Replacements in a minibinder designed against dephospho-CoA kinase

Target, dephospho-CoA kinase from Verrucomicrobiota: MPVLGVTGGIATGKSSFTNFLRRELPGEFFDADACAHELLANDAGVQQAILATFGPEACDPTGKPDRPKLRALVFSDERKRHQLEGILHPAIRERWTERATPFSREGGWFVADIPLLFETRAEASFDHLVVVACSPATQRRRLAEKRGLSADLAEKILASQLDLPTKINQAHHVIWNDSTLTCLERQSRLLAGWLRARAG

Starting binder, 85 residues: GIEKLSFEESEEIVLENLKAADYPEIKAKVSAKKMAERGYKIQIKQLTPEEIKRLKKEIRKKAKELGMDKKVVEEFLDAIEEIAQ

The two are predicted to dock like this:
């Protein structure tokens, strides 16, 4: 069974793409952001590492990591952001690796949605790398409209990510999402059909 | 199976990828050839030689109306021809 990695920059429409793809490819879809939330809430090793690295300031009164507090701590501090990523990314990688392993014998697909795929150098883990992309102007517009972010804040967020042209250069497939949702759906169906044809 | 797109649907996807290739920050860092190879190869393989000829003509016409960079447009269209073969 092919293992598909899906990534893209902030506000590129990656979640819409994966929702369309889910309709077309039978299998398991792994969401790295959801996994991060689960690890913070329930994984003792991750929780202990967060407390040791950031102290009680990052935690709720019960000593568990507090997502809003962590977000605030790492927002404008690159060192702290890298420390948090260093705790979460190996744990998330372990989870998708475990989840992907048993799938090959019965058919279907393992699709991992990993926002920081290239930033964490995970590309070797996947048979196909898909980048959902759009123009930087569209990213800025969507950040302002959908997230309520100021222009200054949007620029800081965009600057903290590996830029989309770099991701496009490394991808096997690019899904360009500057147009309509219908155009995105068509591209999703084309890619799914192509993947199915190669698997068979 | 794979649903085949109409010519008009294929043209829309290709034009959007060409517009992306001409975007200033993209064209500074990603070649028009690579945009063609990464972004539309799948739908180009569905088109007949006659449809490829028509596609290039229509895309060139729309790119001119939009004032796109002629060098980017021609590199992109050359890549379409290569992919189709």
């Amino acid at each position: 069974m092919p293992v598909l990695g899906v990534t893209g920059g902030i506000a590129t429409g990656k979640s819409s793409f994966t929702n369309f793809l889910r309709r077309e490819l039978p299998g398991e879809f792994f969401d790295a952001d959801a996994c991060a939330h689960e690890l913070l809430a329930n994984d003792a090793g991750v929780q202990q590492a967060i407390l040791a690295t950031f102290g009680p300031e990052a935690c709720d009164p019960t000593g568990k990591p507090d997502r809003p507090k962590l977000r605030a701590l790492v927002f404008s501090d690159e060192r702290k952001r890298h420390q948090l990523e260093g705790i979460l990314h190996p744990a998330i990688r372990e989870r998708w690796t475990e989840r992907a392993t048993p799938f090959s014998r019965e058919g279907g697909w393992f699709v991992a949605d990993i926002p920081l795929l290239f930033e964490t150098r995970a590309e070797a883990s996947f048979d196909h790398l898909v980048v959902v992309a759009c123009s930087p102007a569209t990213q800025r517009r969507r950040l302002a409209e959908k997230r309520g972010l100021s222009a200054d804040l949007a620029e800081k967020i965009l600057a903290s990510q590996l830029d989309l042209p770099t991701k496009i250069n490394q991808a096997h497939h690019v899904i360009w999402n500057d147009s309509t949702l219908t155009c995105l759906e068509r591209q999703s169906r084309l890619l799914a059909g192509w993947l199915r044809a190669r698997a068979g | 199976g794979i649903e085949k797109l109409s010519f008009e649907e294929s043209e829309e996807i290709v034009l959007e990828n060409l517009k992306a290739a001409d975007y200033p920050e993209i064209k500074a860092k990603v070649s028009a050839k690579k945009m063609a190879e990464r972004g539309y190869k799948i739908q180009i393989k569905q088109l007949t030689p006659e449809e490829i000829k028509r596609l290039k003509k229509e895309i060139r016409k729309k790119a001119k109306e939009l004032g796109m960079d002629k060098k980017v447009v021609e590199e992109f269209l050359d890549a379409i021809e290569e992919i189709a073969q």

The site on the target centres on a strand, H173 to W176. One flank includes P136 and a helix bearing P165, I168 and N169; the other is a helix bearing the basic R186 and R189 and the nonpolar L190, L191 and W194. Throughout, residues numbered above 130 belong to the target and those up to 85 to the binder. All structures and outcomes here are computed from models of the interface, not measured. Each mutant is made from, and compared with, the running best, initially the starting binder.

Mutant 1. The replacement is Y to D at position 23, where the loop tyrosine rests against target S135 and P136. The mutant ranks about the same and is not kept. Aspartate hardly reaches either residue, which suggests that the ring contributes little.

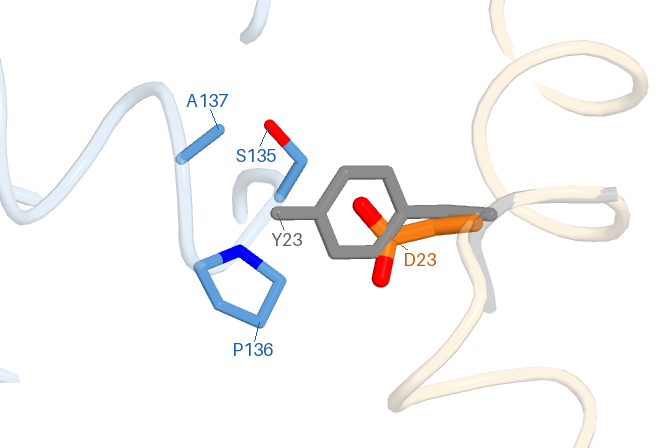
Y to D at position 23 near target S135 and P136, with the old side chain gray, the new one orange and target residues blue. These views use one predicted model apiece and draw its polar contacts as dashes; only those that persist from model to model count as bonds in the text.

Mutant 2. E to D at position 3 shortens a loop residue that forms a salt bridge with target R189. The ranking is essentially unchanged, so E3 stays. D3 keeps the bridge, although it lies near the binder's own acidic E24; either acid apparently serves.

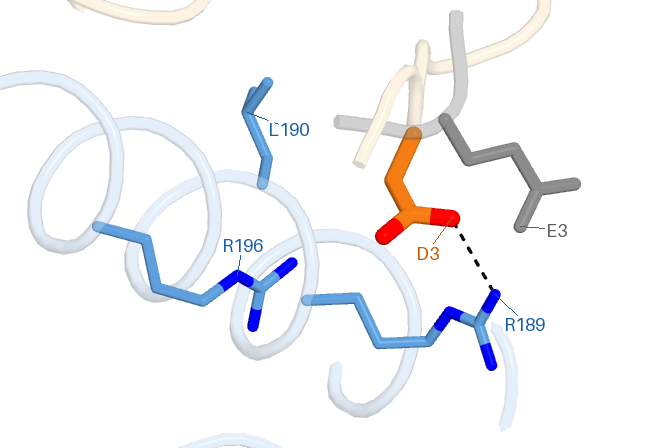
E to D at position 3, with target R189, L190 and R196.

Mutant 3. E to R at position 12 reverses a charge in helix 1 that pairs with target R186. It ranks level with the running best and is set aside. R12 only grazes C183 and binder E16 leaves S179, but E3 gains a bridge to R186, which may compensate.

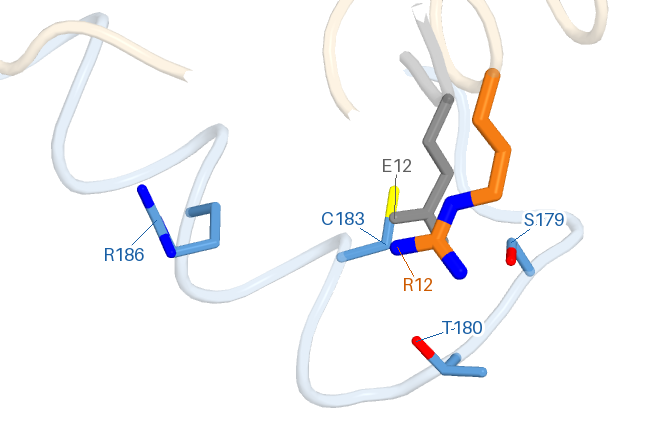
E to R at position 12, with target S179, C183 and R186.

Mutant 4. I to L at position 26 comes with R to K at position 38. I26, in helix 2, lies against target P165 and W176; R38, in helix 3, touches H172 and V174 and hydrogen-bonds to the A171 backbone. The pair makes no appreciable difference and is dropped. L26 adds L164 and I168 to its contacts, while K38 bonds to the backbone of I168, N169 and A171 and preserves a main-chain bond with V174. Both conservative replacements seem to do much the same job as the originals.

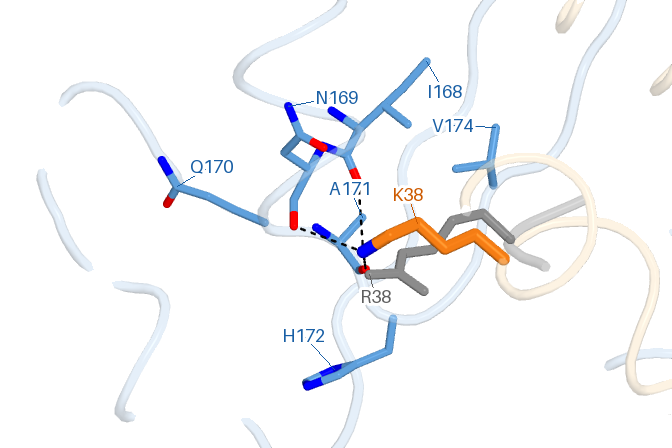
R to K at position 38, with target I168, N169, A171 and V174.

Mutant 5. V to Y at position 30 enlarges a loop residue seated on target P165 and I168. This mutant ranks worse, and valine stays. Y30 lies against N169 instead, and binder K29 loses its backbone hydrogen bond to that residue. The ring is probably too bulky for the nonpolar spot that valine covers.

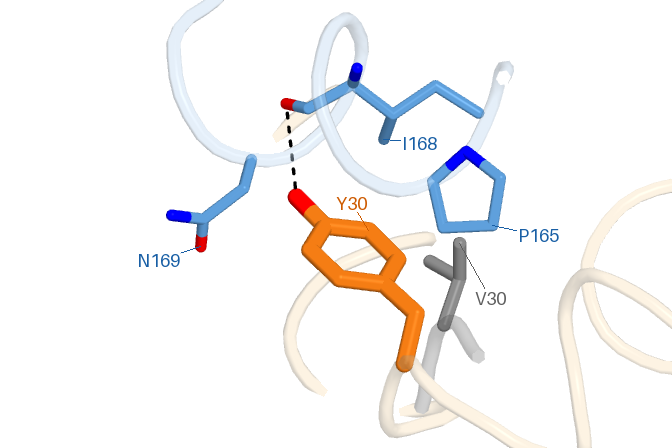
V to Y at position 30, with target P165, I168 and N169.

Mutant 6. E to F at position 25 alters a helix 2 residue that only brushes target P136 and P165. The result ranks better and becomes the running best. F25 settles against P136, Q161 and L164. Covering this largely nonpolar patch likely outweighs the loss of two salt bridges, E12 with R186 and K29 with D163.

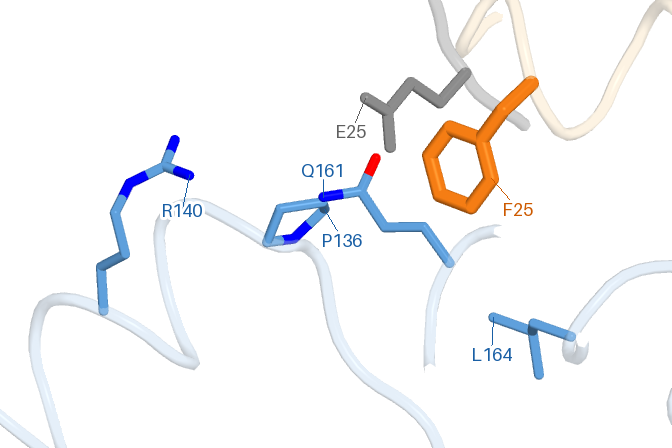
E to F at position 25, with target P136, Q161 and L164.

Mutant 7. K to E at position 4 is combined with I to T at position 13. K4, in a loop, has no lasting target contact, whereas I13, in helix 1, sits against C183 and Q187. The mutant ranks far worse and is discarded. It cannot be placed reliably on the target, so its contacts are unknown. A smaller, more polar residue at 13 may undermine the seating of helix 1, but the two replacements are not separated.

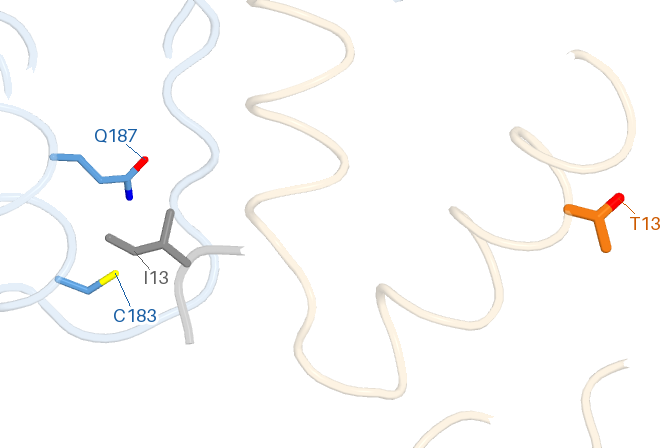
I to T at position 13, overlaid on the earlier pose, with target C183 and Q187.

Mutant 8. Helix 1 receives E to L at position 9 and E to R at position 16. E9 forms a salt bridge with target R186, and E16 touches S179 close to the acidic D178. Together they rank far worse, and neither is kept. The prediction finds no dependable binding arrangement. Removing two acids and adding a base near the target's arginines is a plausible cause, though either replacement could be responsible.

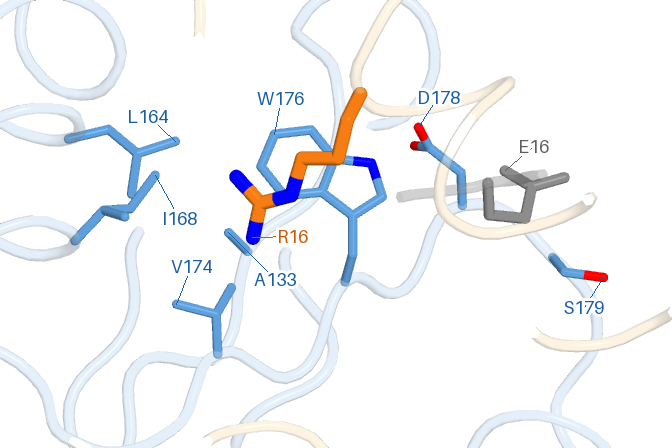
E to R at position 16, overlaid on the earlier pose, with target W176, D178 and S179.

Mutant 9. N to Y at position 17 accompanies Y to S at position 23. N17, in helix 1, scarcely meets target W176, and Y23 now leans on S135 and W176. The mutant ranks better, and both replacements are carried forward. Y17 lies against V174, W176 and Q187, hydrogen-bonding to Q187 and the backbone of the other two. S23 makes no persistent contact, while binder F25 and I26 gain contact with W176. Tyrosine plausibly suits the strand by offering both a ring and a hydroxyl, although its share of the gain is not isolated.

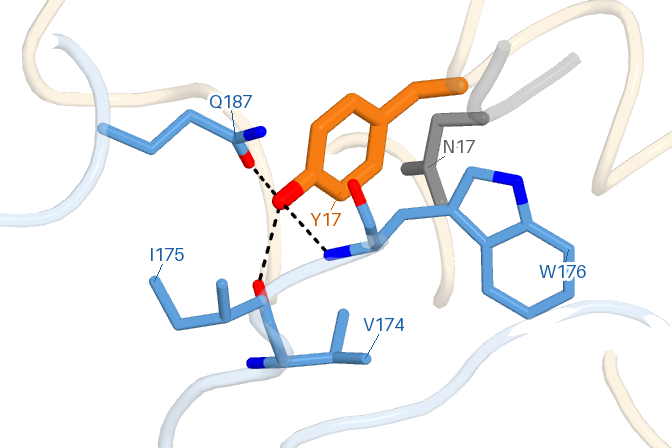
N to Y at position 17, with target V174, W176 and Q187.

Mutant 10. F to E at position 25 is paired with R to E at position 38. F25 covers target P136, L164, P165 and W176; R38 bonds to the backbone of I168, N169, A171 and V174. The ranking hardly moves, and the running best stands. E25 keeps only P136, while E38 touches H173 and V174 and bonds to the V174 backbone. Binder K34 shifts from N169 to I168 and the A171 backbone, and K41 bonds to the H172 backbone, perhaps offsetting the losses.

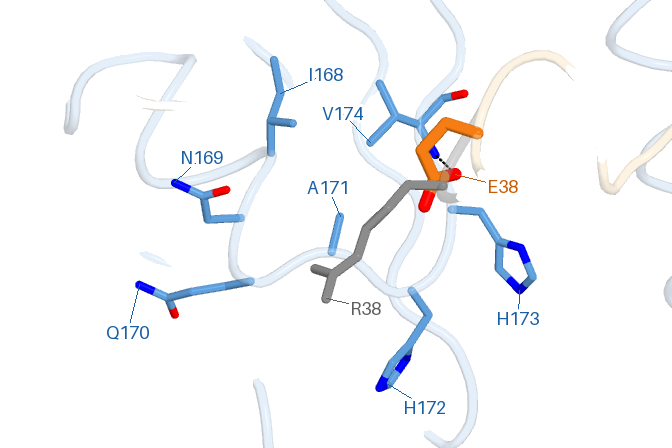
R to E at position 38, with target I168 through V174.

Mutant 11. R to E at position 38 is made alone, removing the same arginine from the target backbone around I168 to A171. It ranks far worse and is not kept. E38 makes the same contacts as in mutant 10, and K34 again bonds to A171, but the K41 bond to H172 and the K34 contact with I168 do not appear. Incomplete compensation by the lysines may be the cause; the contacts do not show why this would depend on position 25.

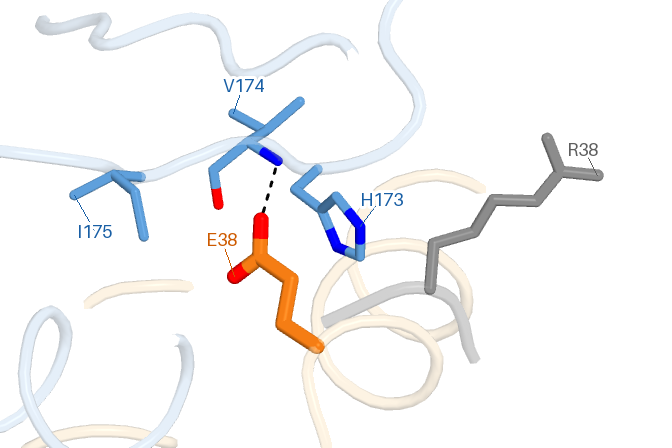
R to E at position 38, with the earlier binder overlaid on the new pose beside target H173, V174 and I175.

Mutant 12. E to D at position 16 shortens the acid that rests on target S179. The mutant ranks neither better nor worse, and E16 remains. D16 only skims W176, S179 and C183, so close contact with S179 appears dispensable.

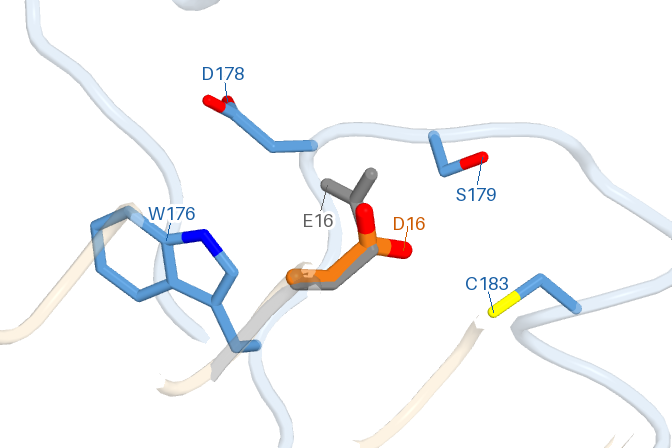
E to D at position 16, with target W176, S179 and C183.

Mutant 13. E to D at position 16 recurs with P to K at position 49. E16 touches target S179, while P49, in helix 4, has no regular partner on the target. Again the ranking is about the same, and neither is adopted. D16 behaves as before and K49 forms no lasting contact, consistent with a position outside the interface.

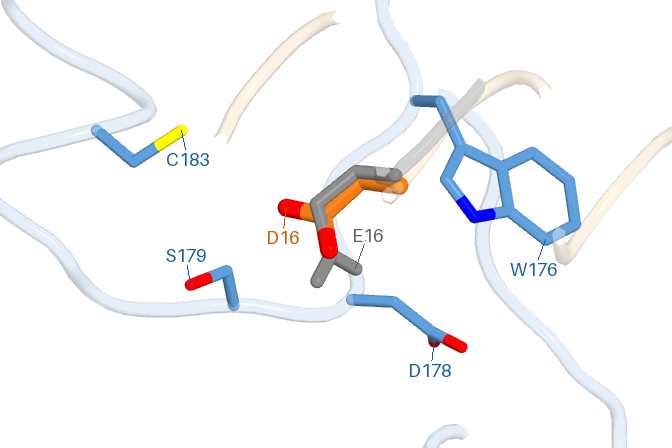
E to D at position 16 in this double mutant, with target W176, D178, S179 and C183.

Mutant 14. R to E at position 38 is joined by K to G at position 45. R38 bonds to the target backbone at I168, N169, A171 and V174; K45, in a loop, does not steadily engage the target. This combination ranks better and becomes the running best. E38 meets H173 and V174 as before, K34 reaches I168 and the A171 backbone, and K41 bonds to the H172 backbone. Only G45 distinguishes this from mutant 11, yet it has no stable target contact. Its effect is presumably indirect, perhaps a more flexible loop that lets helix 3 settle.

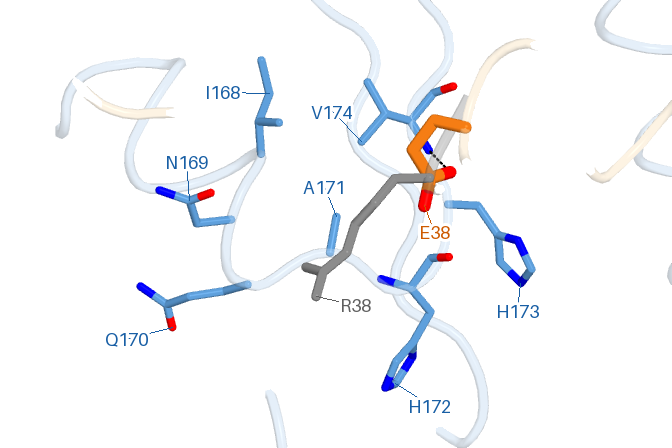
R to E at position 38, with target I168, A171, H172, H173 and V174.

Mutant 15. I to N at position 13 is made with V to L at position 30. I13 lies against target Q187, and V30 against P165 and I168. The mutant ranks far worse and is dropped. N13 makes only glancing contact with Q187 and L190. L30 keeps valine's partners and adds N169, but K29 loses its backbone bond to N169, as in mutant 5. Polarity at 13 and bulk at 30 may both contribute.

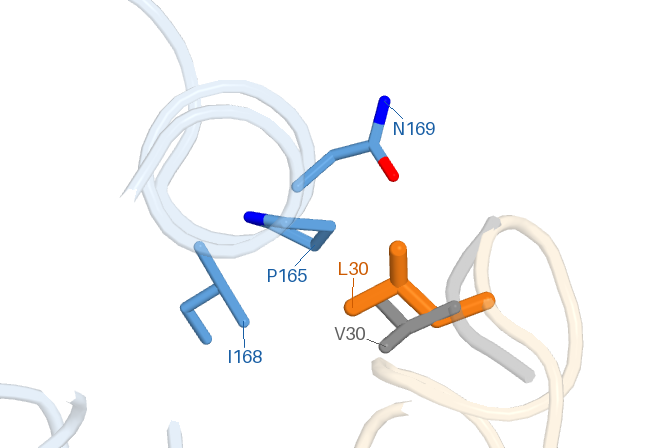
V to L at position 30, with target P165, I168 and N169.

The overall best is mutant 14, which ranks far better than the starting binder and has a confidently predicted interface. It carries N to Y at position 17, Y to S at 23, E to F at 25, R to E at 38 and K to G at 45.

Final sequence: GIEKLSFEESEEIVLEYLKAADSPFIKAKVSAKKMAEEGYKIQIGQLTPEEIKRLKKEIRKKAKELGMDKKVVEEFLDAIEEIAQ

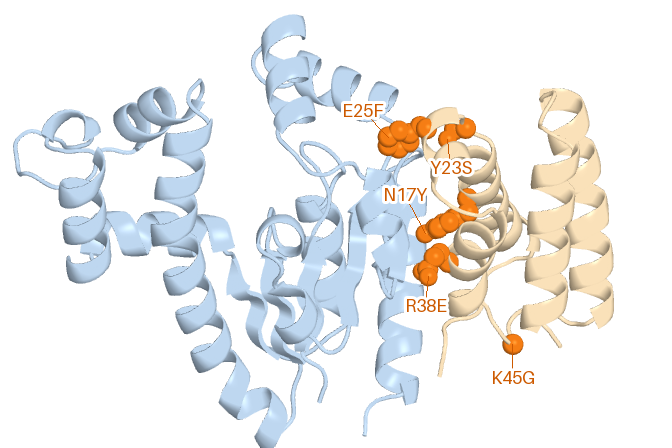
The whole final complex, with the target pale blue, the binder pale orange and side chains that differ from the start as orange spheres.

The predictions favor nonpolar cover around the target's strand, combined with hydrogen bonds to its backbone. This means a tyrosine at 17 against V174, W176 and Q187, a phenylalanine at 25 over P136, L164 and P165, and a compact valine at 30 on P165 and I168. I42, never varied, covers L190, L191 and W194. Acids at 3, 9 and 12 complement R186 and R189, although 12 tolerates reversal. Position 38 depends on context: arginine bonds to the target backbone at several points, whereas glutamate is favored with G45, when K34 and K41 supply backbone bonds as well. Position 23 needs no ring, and 16 accepts either acid. The predictions disfavor larger residues at 30 and glutamate introduced alone at 38. On the evidence of double mutants only, they also disfavor polar residues at 13 and the joint loss of the acids at 9 and 16.